An isoleucine in a loop marks one end of the binding site on the late competence development ComFB family protein from Clostridiaceae bacterium. The rest of the site is mostly helical, with small nonpolar side chains lying between polar and charged ones. Every structure and outcome here is a computer prediction, and no binding has been measured.

The target: MYHLKNSNEDIVSELTDRYMAEVEMCRCDKCRLDVIAYALNQLPAAYVVTRKGELFASIDATFLQNRADAVSAVTKGVKLVSQSPKHD

The starting minibinder: SVQILKDLKKFLEEKRAEVPSRPNDDVIDETVDILDILMEEFKDDKRIHDSLKTMKRILKNAKKDNASKMELKDHLQLLIEQTQKLIDAQ

In silico complex, binder last:
Amino acid sequence: MYHLKNSNEDIVSELTDRYMAEVEMCRCDKCRLDVIAYALNQLPAAYVVTRKGELFASIDATFLQNRADAVSAVTKGVKLVSQSPKHD
Amino acid sequence: SVQILKDLKKFLEEKRAEVPSRPNDDVIDETVDILDILMEEFKDDKRIHDSLKTMKRILKNAKKDNASKMELKDHLQLLIEQTQKLIDAQ
């Protein structure tokens, strides 16, 4: 049994929570999702097919590069949202 | 060999710990120098060589893009984790 998922979503969510904890900014649900959305939109789609219950894990160098790109995207999102929160 | 990868992991851990107190460029340049040496050592092991090459690219991009200390620490953590994966695959 196989599942389709965008592997960036888990990575970006984890990084967003870590980076927002290090910056003085609003941490409401809207601001958090704004960072995640910004970061995901900066990254190329990274859909993968996995088995149910199987974690996507890769020793492949392309996965290493993709995680590094996610760090950069989240950092930009945190900066933008921290300076101009859009929560109402 | 596995020991070379374990030595690289320890080296990367030391460099990550140095980030708060040293210029980013110095930490990056020293790490890239080691990666270049190891890329030649592992030129016949495609999985390891490709990982080392990608590690070098990540660090050179961080230098070019003037990454923050927090970003550099996270990049080094990614390199440490990848090195551990390579160790575990041996």
């Amino acid at each position: 049994m196989y599942h389709l998922k965008n592997s960036n979503e888990d990575i970006v969510s984890e990084l967003t929570d870590r980076y927002m904890a290090e910056v003085e900014m609003c941490r409401c649900d809207k601001c958090r999702l704004d960072v995640i959305a910004y970061a995901l939109n900066q990254l190329p789609a990274a859909y993968v097919v996995t088995r149910k219950g199987e974690l996507f894990a890769s020793i492949d160098a392309t996965f290493l590069q993709n995680r590094a790109d996610a760090v950069s995207a989240v950092t930009k999102g945190v900066k933008l949202v921290s300076q101009s929160p859009k929560h109402d | 060999s596995v020991q070379i990868l374990k030595d690289l992991k320890k080296f990367l851990e030391e460099k990550r710990a140095e980030v708060p107190s040293r210029p980013n460029d110095d930490v990056i340049d020293e790490t890239v120098d080691i990666l270049d040496i190891l890329m030649e050592e592992f030129k016949d092991d495609k999985r390891i060589h490709d990982s080392l090459k990608t590690m070098k690219r990540i660090l050179k991009n961080a230098k070019k893009d003037n990454a923050s200390k927090m970003e550099l620490k996270d990049h080094l953590q990614l390199l440490i984790e990848q090195t551990q994966k390579l160790i575990d695959a041996q």

The binder meets the target with its third and fourth helices. Every swap is in the binder, and each round is compared with the working design, the best so far.

We begin with arginine in place of Glu71, asparagine in place of Asp74 and glycine in place of Glu81, which together score below the starting design. The variant has no reliable pose. Asp74 normally forms a salt bridge with the target's Arg18, which neutral asparagine cannot do, but the swaps cannot be judged separately.

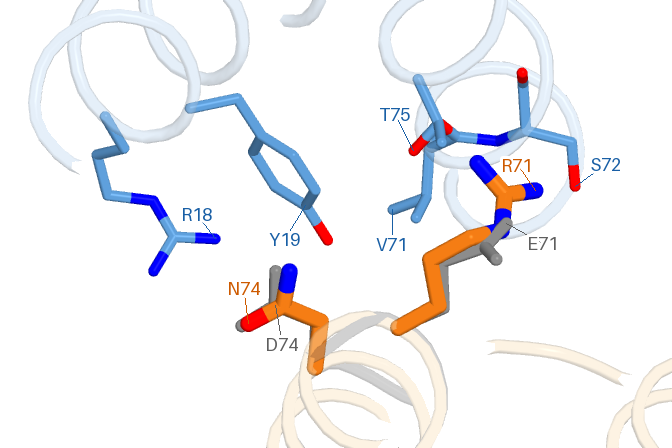
Asn74 and Arg71, overlaid on the earlier pose near target Arg18, Tyr19 and Thr75, with old side chains gray, new ones orange and target residues blue. Only one of the repeated predictions is pictured each time, with dashes for its possible hydrogen bonds; a bond that most other predictions lack is treated as absent in the text.

Proline in place of Met55, methionine in place of Leu86 and glutamine in place of Ala89 are expected to hurt. Again the binder finds no convincing placement. Proline lacks the backbone hydrogen a helix needs, so it may disturb the third helix, which faces the target's Leu64.

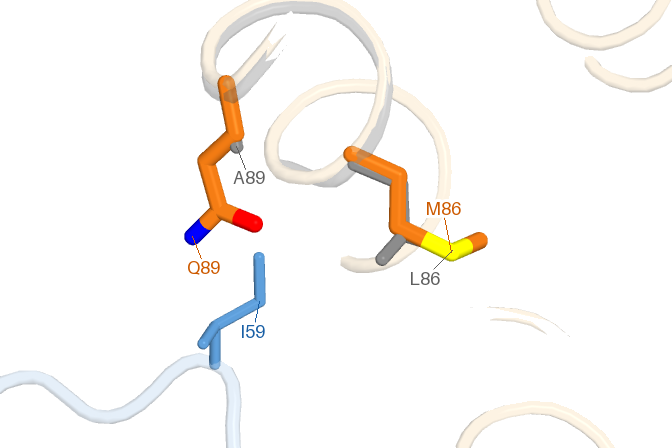
Met86 and Gln89, overlaid on the earlier pose beside target Ile59.

Phenylalanine in place of Ile58, lysine in place of Asp74 and leucine in place of Ala89 are predicted to destabilize the complex. With the pose uncertain, we can only infer why. Lysine could repel the target's Arg18, and phenylalanine could crowd its Leu64, Gln65 and Ala68.

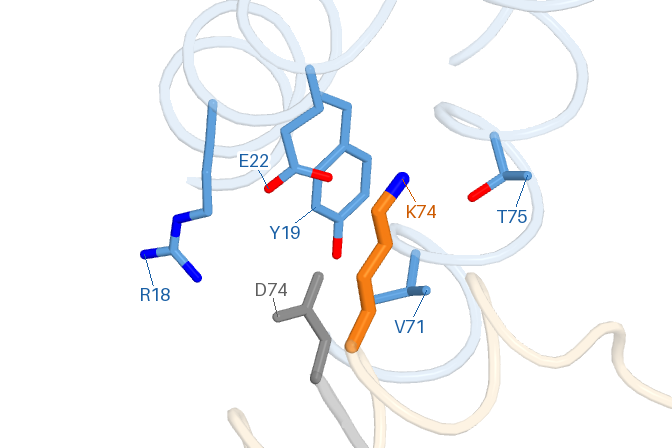
Lysine in place of Asp74, with target Arg18, Tyr19 and Glu22.

Glutamine in place of Arg47, on the third helix, scores above the starting design. Both residues rest against the target's Ile59, the loop isoleucine, so the contacts do not explain the gain. An uncharged neighbor may suit that nonpolar side chain better. This becomes the working design.

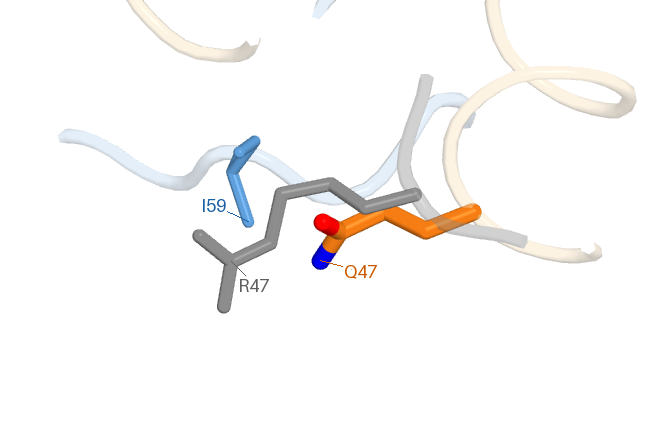
Glutamine in place of Arg47, beside target Ile59.

Phenylalanine in place of His75, on the fourth helix, is predicted to stabilize the complex greatly. Its partners are still the target's Ala68 and Val71. Neither side chain can hydrogen-bond to histidine's nitrogens, so a wholly nonpolar ring probably covers them at less cost. Phe75 is kept.

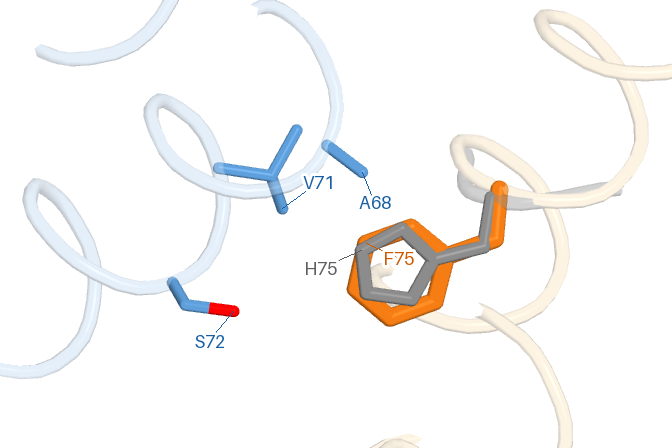
Phenylalanine in place of His75, with target Ala68, Val71 and Ser72.

Methionine in place of Leu79, histidine in place of Gln82 and tyrosine in place of Ala89 are together expected to help. His82 preserves the hydrogen bond to the backbone of the target's Ile59 and now packs against that residue as well as Leu64. Tyr89 also settles on Ile59, while Met79 only grazes Leu64.

Elsewhere, the binder's Met55 gains packing on target Leu64, Lys85 loses its backbone hydrogen bond to target Ser58, and Leu86 loosens from Ile59. Better nonpolar coverage may outweigh the losses. All three swaps go forward, with the credit shared.

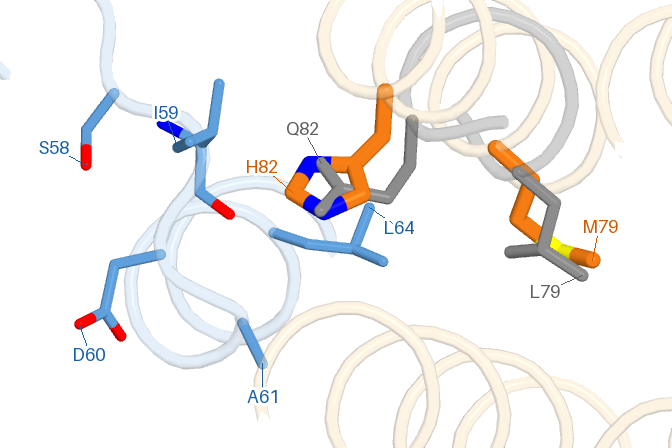
His82 and Met79 in place of glutamine and leucine, near target Ile59 and Leu64.

Arginine in place of Gln47, leucine in place of Phe75 and glutamine in place of His82 score far below the working design. Gln82 retains the backbone hydrogen bond but no longer packs on the target's Ile59, and the binder's Met55 slips off Leu64. Its Lys85 and Leu86 recover their old contacts, which evidently does not compensate.

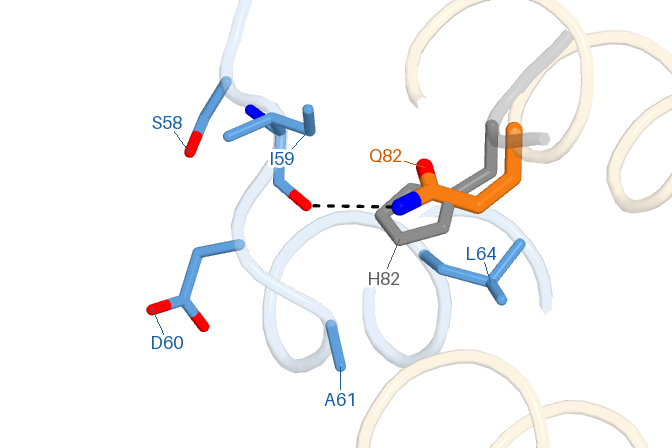
Glutamine in place of His82, with target Ile59 and Leu64.

Taken alone, leucine in place of Phe75 is expected to hurt. Leucine still reaches the target's Ala68 and Val71, but the binder's Met70, Glu71 and Leu78 each lose some packing. Being nonpolar thus seems insufficient here, and the broad ring may help seat the whole helix.

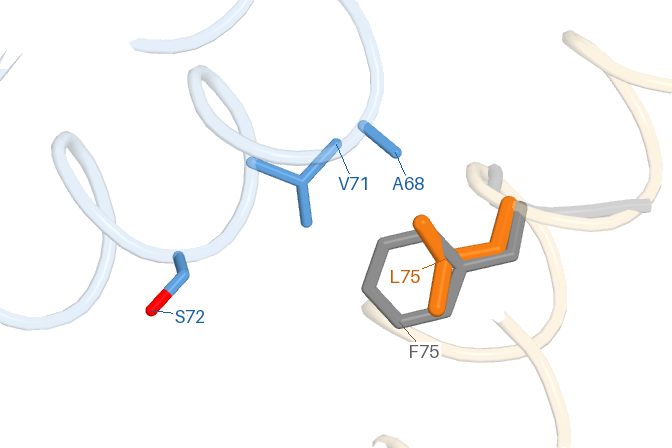
Leucine in place of Phe75, with target Ala68, Val71 and Ser72.

With tyrosine in place of Asp50, arginine in place of Glu71 and isoleucine in place of Leu78, the complex is predicted to be much less stable. By now Glu71 lies against the target's Tyr19, Val71 and Thr75 and hydrogen-bonds to the threonine, whereas arginine only skims this area. Ile78 keeps target Arg67 but loses Ala68, and Tyr50 hardly engages. A new salt bridge from the binder's Glu81 to Arg67 does not rescue the variant.

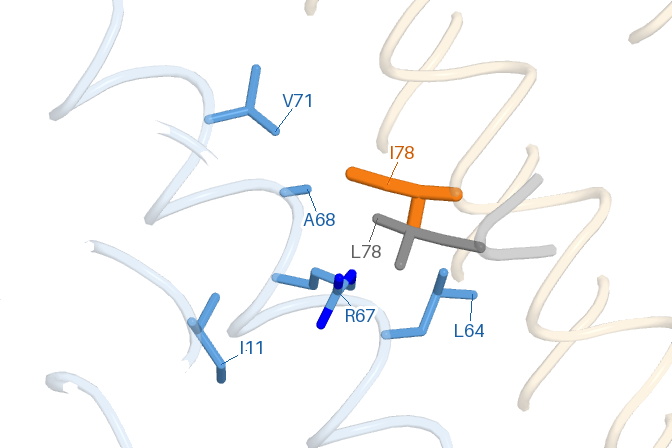
Isoleucine in place of Leu78, near target Arg67 and Ala68.

Serine in place of Asp50, alanine in place of Glu71 and tryptophan in place of Met79 fall far below the working design. No dependable pose emerges. Alanine cannot hydrogen-bond to the target's Thr75, and tryptophan may be too bulky for its position, but neither explanation is tested alone.

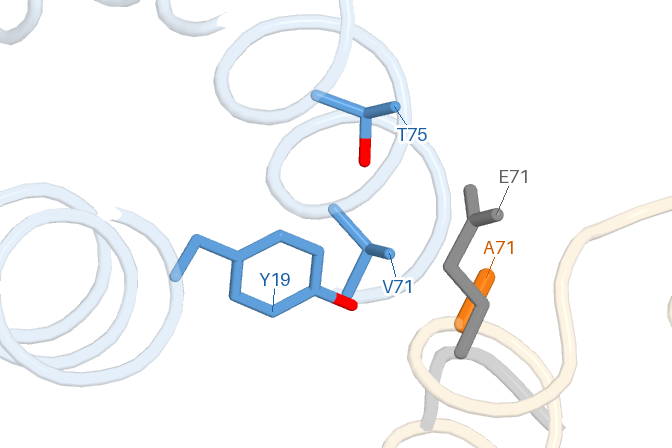
Alanine in place of Glu71, with target Tyr19, Val71 and Thr75.

Tyrosine in place of Thr54, glutamine in place of His82 and leucine in place of Tyr89 are expected to hurt badly. Tyr54 trades the target's Leu64 for Ala61, and the binder's Met55 also leaves Leu64. Leu89 still meets target Ile59, but Gln82 gives up its packing there. Thinner coverage of these nonpolar residues is a plausible cause.

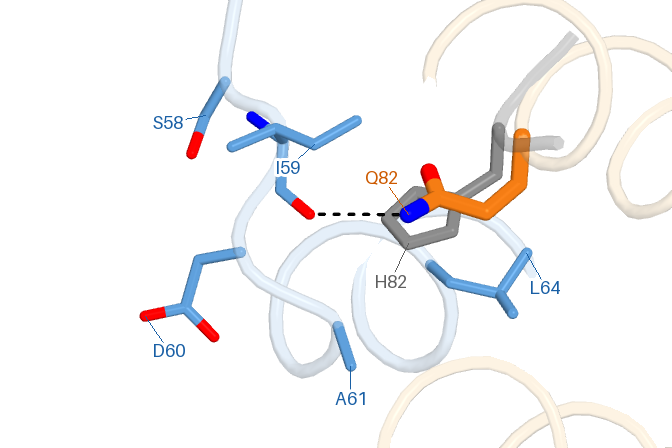
Glutamine in place of His82, beside target Ile59, Ala61 and Leu64.

Alanine in place of Leu86 scores about level with the working design. Either residue merely brushes the target's Ile59, so trimming the side chain probably removes little. The working design retains leucine.

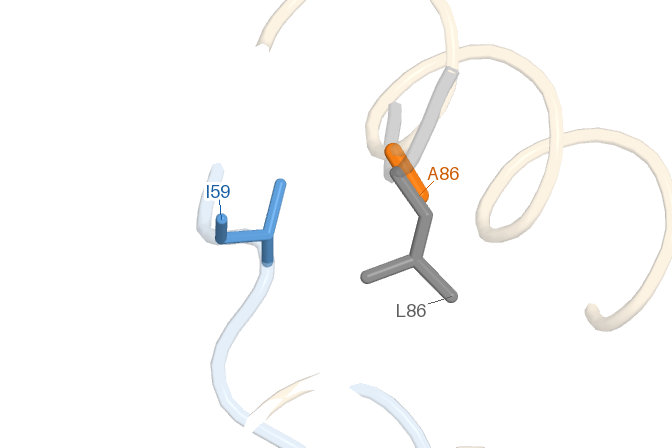
Alanine in place of Leu86, near target Ile59.

Histidine in place of Gln47, isoleucine in place of Glu71 and valine in place of Met79 are predicted to destabilize the complex severely. Positions 47 and 79 keep their partners, but Ile71 touches only the target's Thr75, without a hydrogen bond. The salt bridge between the binder's Asp74 and target Arg18 also disappears, suggesting that this end of the helix has shifted.

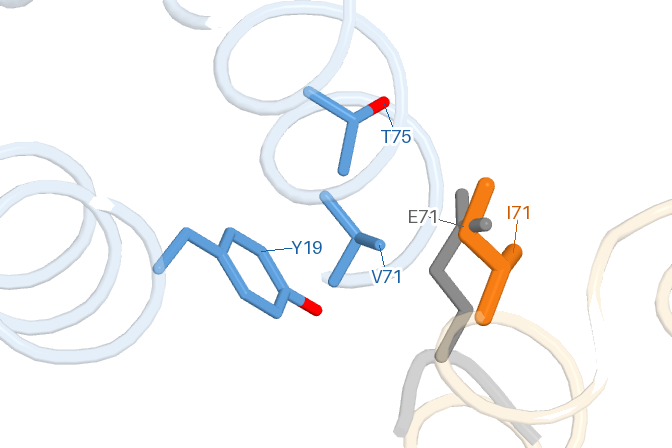
Isoleucine in place of Glu71, with target Tyr19, Val71 and Thr75.

Glutamine in place of Asp74 scores below the working design. The salt bridge to the target's Arg18 becomes a neutral hydrogen bond, and the hydrogen bond to its Tyr19 is lost. The binder's Lys73 gains a salt bridge to target Glu22, but its Glu81 approaches the like-charged Glu14. A short, negative side chain appears to serve the arginine and tyrosine better.

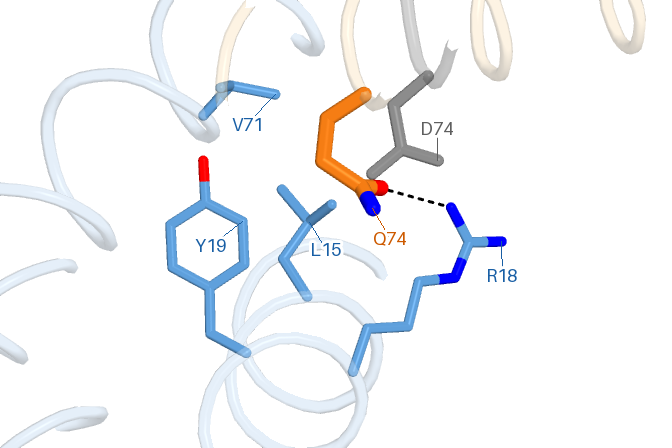
Glutamine in place of Asp74, with target Arg18, Tyr19 and Val71.

Lysine in place of Arg57, arginine in place of Glu71 and isoleucine in place of Asp74 are expected to do considerable harm. Lys57 loses a hydrogen bond to the target's Gln65, and Arg71 loses the one to Thr75. Ile74 lies against target Tyr19 and Val71 but offers Arg18 no charge. Packing apparently cannot replace these polar links.

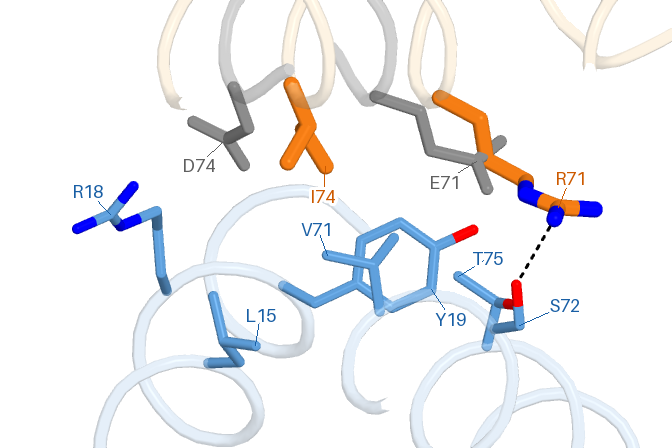
Arg71 and Ile74 in place of glutamate and aspartate, near target Arg18, Tyr19 and Thr75.

Leucine in place of Gln47 leaves the predicted stability essentially unchanged. It rests on the target's Ile59 as glutamine does, and the binder's Lys85 regains its hydrogen bond to the Ser58 backbone. This fits the idea that removing arginine matters more than adding nonpolar character. Gln47 stays.

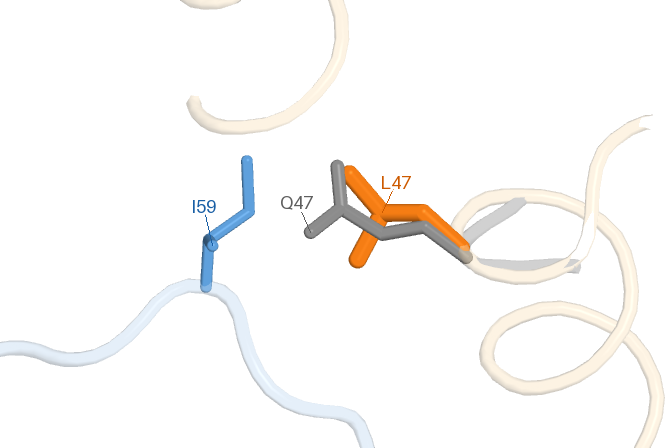
Leucine in place of Gln47, beside target Ile59.

Tyrosine in place of Met70 scores far below the working design. Methionine stretches across the target's Arg18, Tyr19 and Glu22, while tyrosine holds only Glu22, and the binder's Glu71 loses Tyr19 too. A flexible chain probably follows this surface better than a rigid ring.

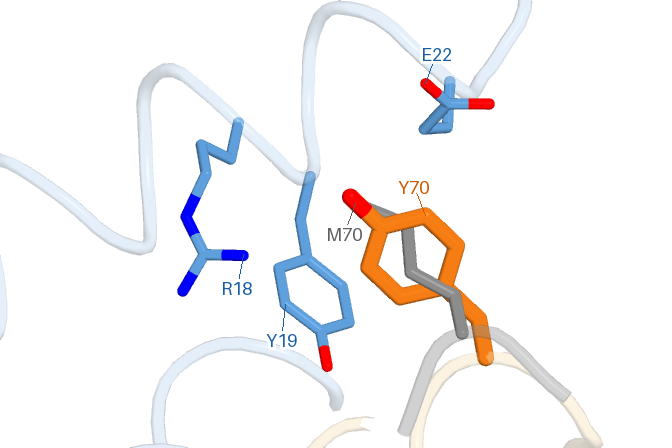
Tyrosine in place of Met70, with target Arg18, Tyr19 and Glu22.

The best design overall comes from the sixth round and carries Gln47, Phe75, Met79, His82 and Tyr89. It scores far above the start, and its interface is confidently predicted.

Its sequence: SVQILKDLKKFLEEKRAEVPSRPNDDVIDETVDILDILMEEFKDDKQIHDSLKTMKRILKNAKKDNASKMELKDFLQLMIEHTQKLIDYQ

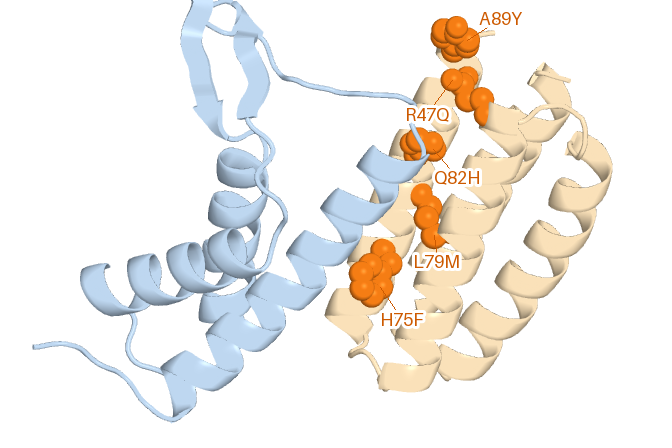
The final complex, with the target pale blue, the binder pale orange and the changed side chains as orange spheres.

For this target, the predictions favor phenylalanine at binder position 75 over the target's Ala68 and Val71, aspartate at 74 facing its Arg18 and Tyr19, and flexible methionine at 70. Beside the target's Ile59, uncharged glutamine or leucine suits position 47, while position 86 tolerates alanine. Single swaps support each of these preferences.

Grouped swaps give less certain support to Glu71 for bonding with target Thr75, Leu78 for packing on Arg67 and Ala68, and His82 and Tyr89 around Ile59. The binder's Thr54, Met55 and Ile58 cover target Leu64, and its Arg57 bonds to Gln65. The predictions argue against arginine at 47, a rigid ring like tyrosine at 70, loss of the negative charge at 74, and histidine or leucine at 75.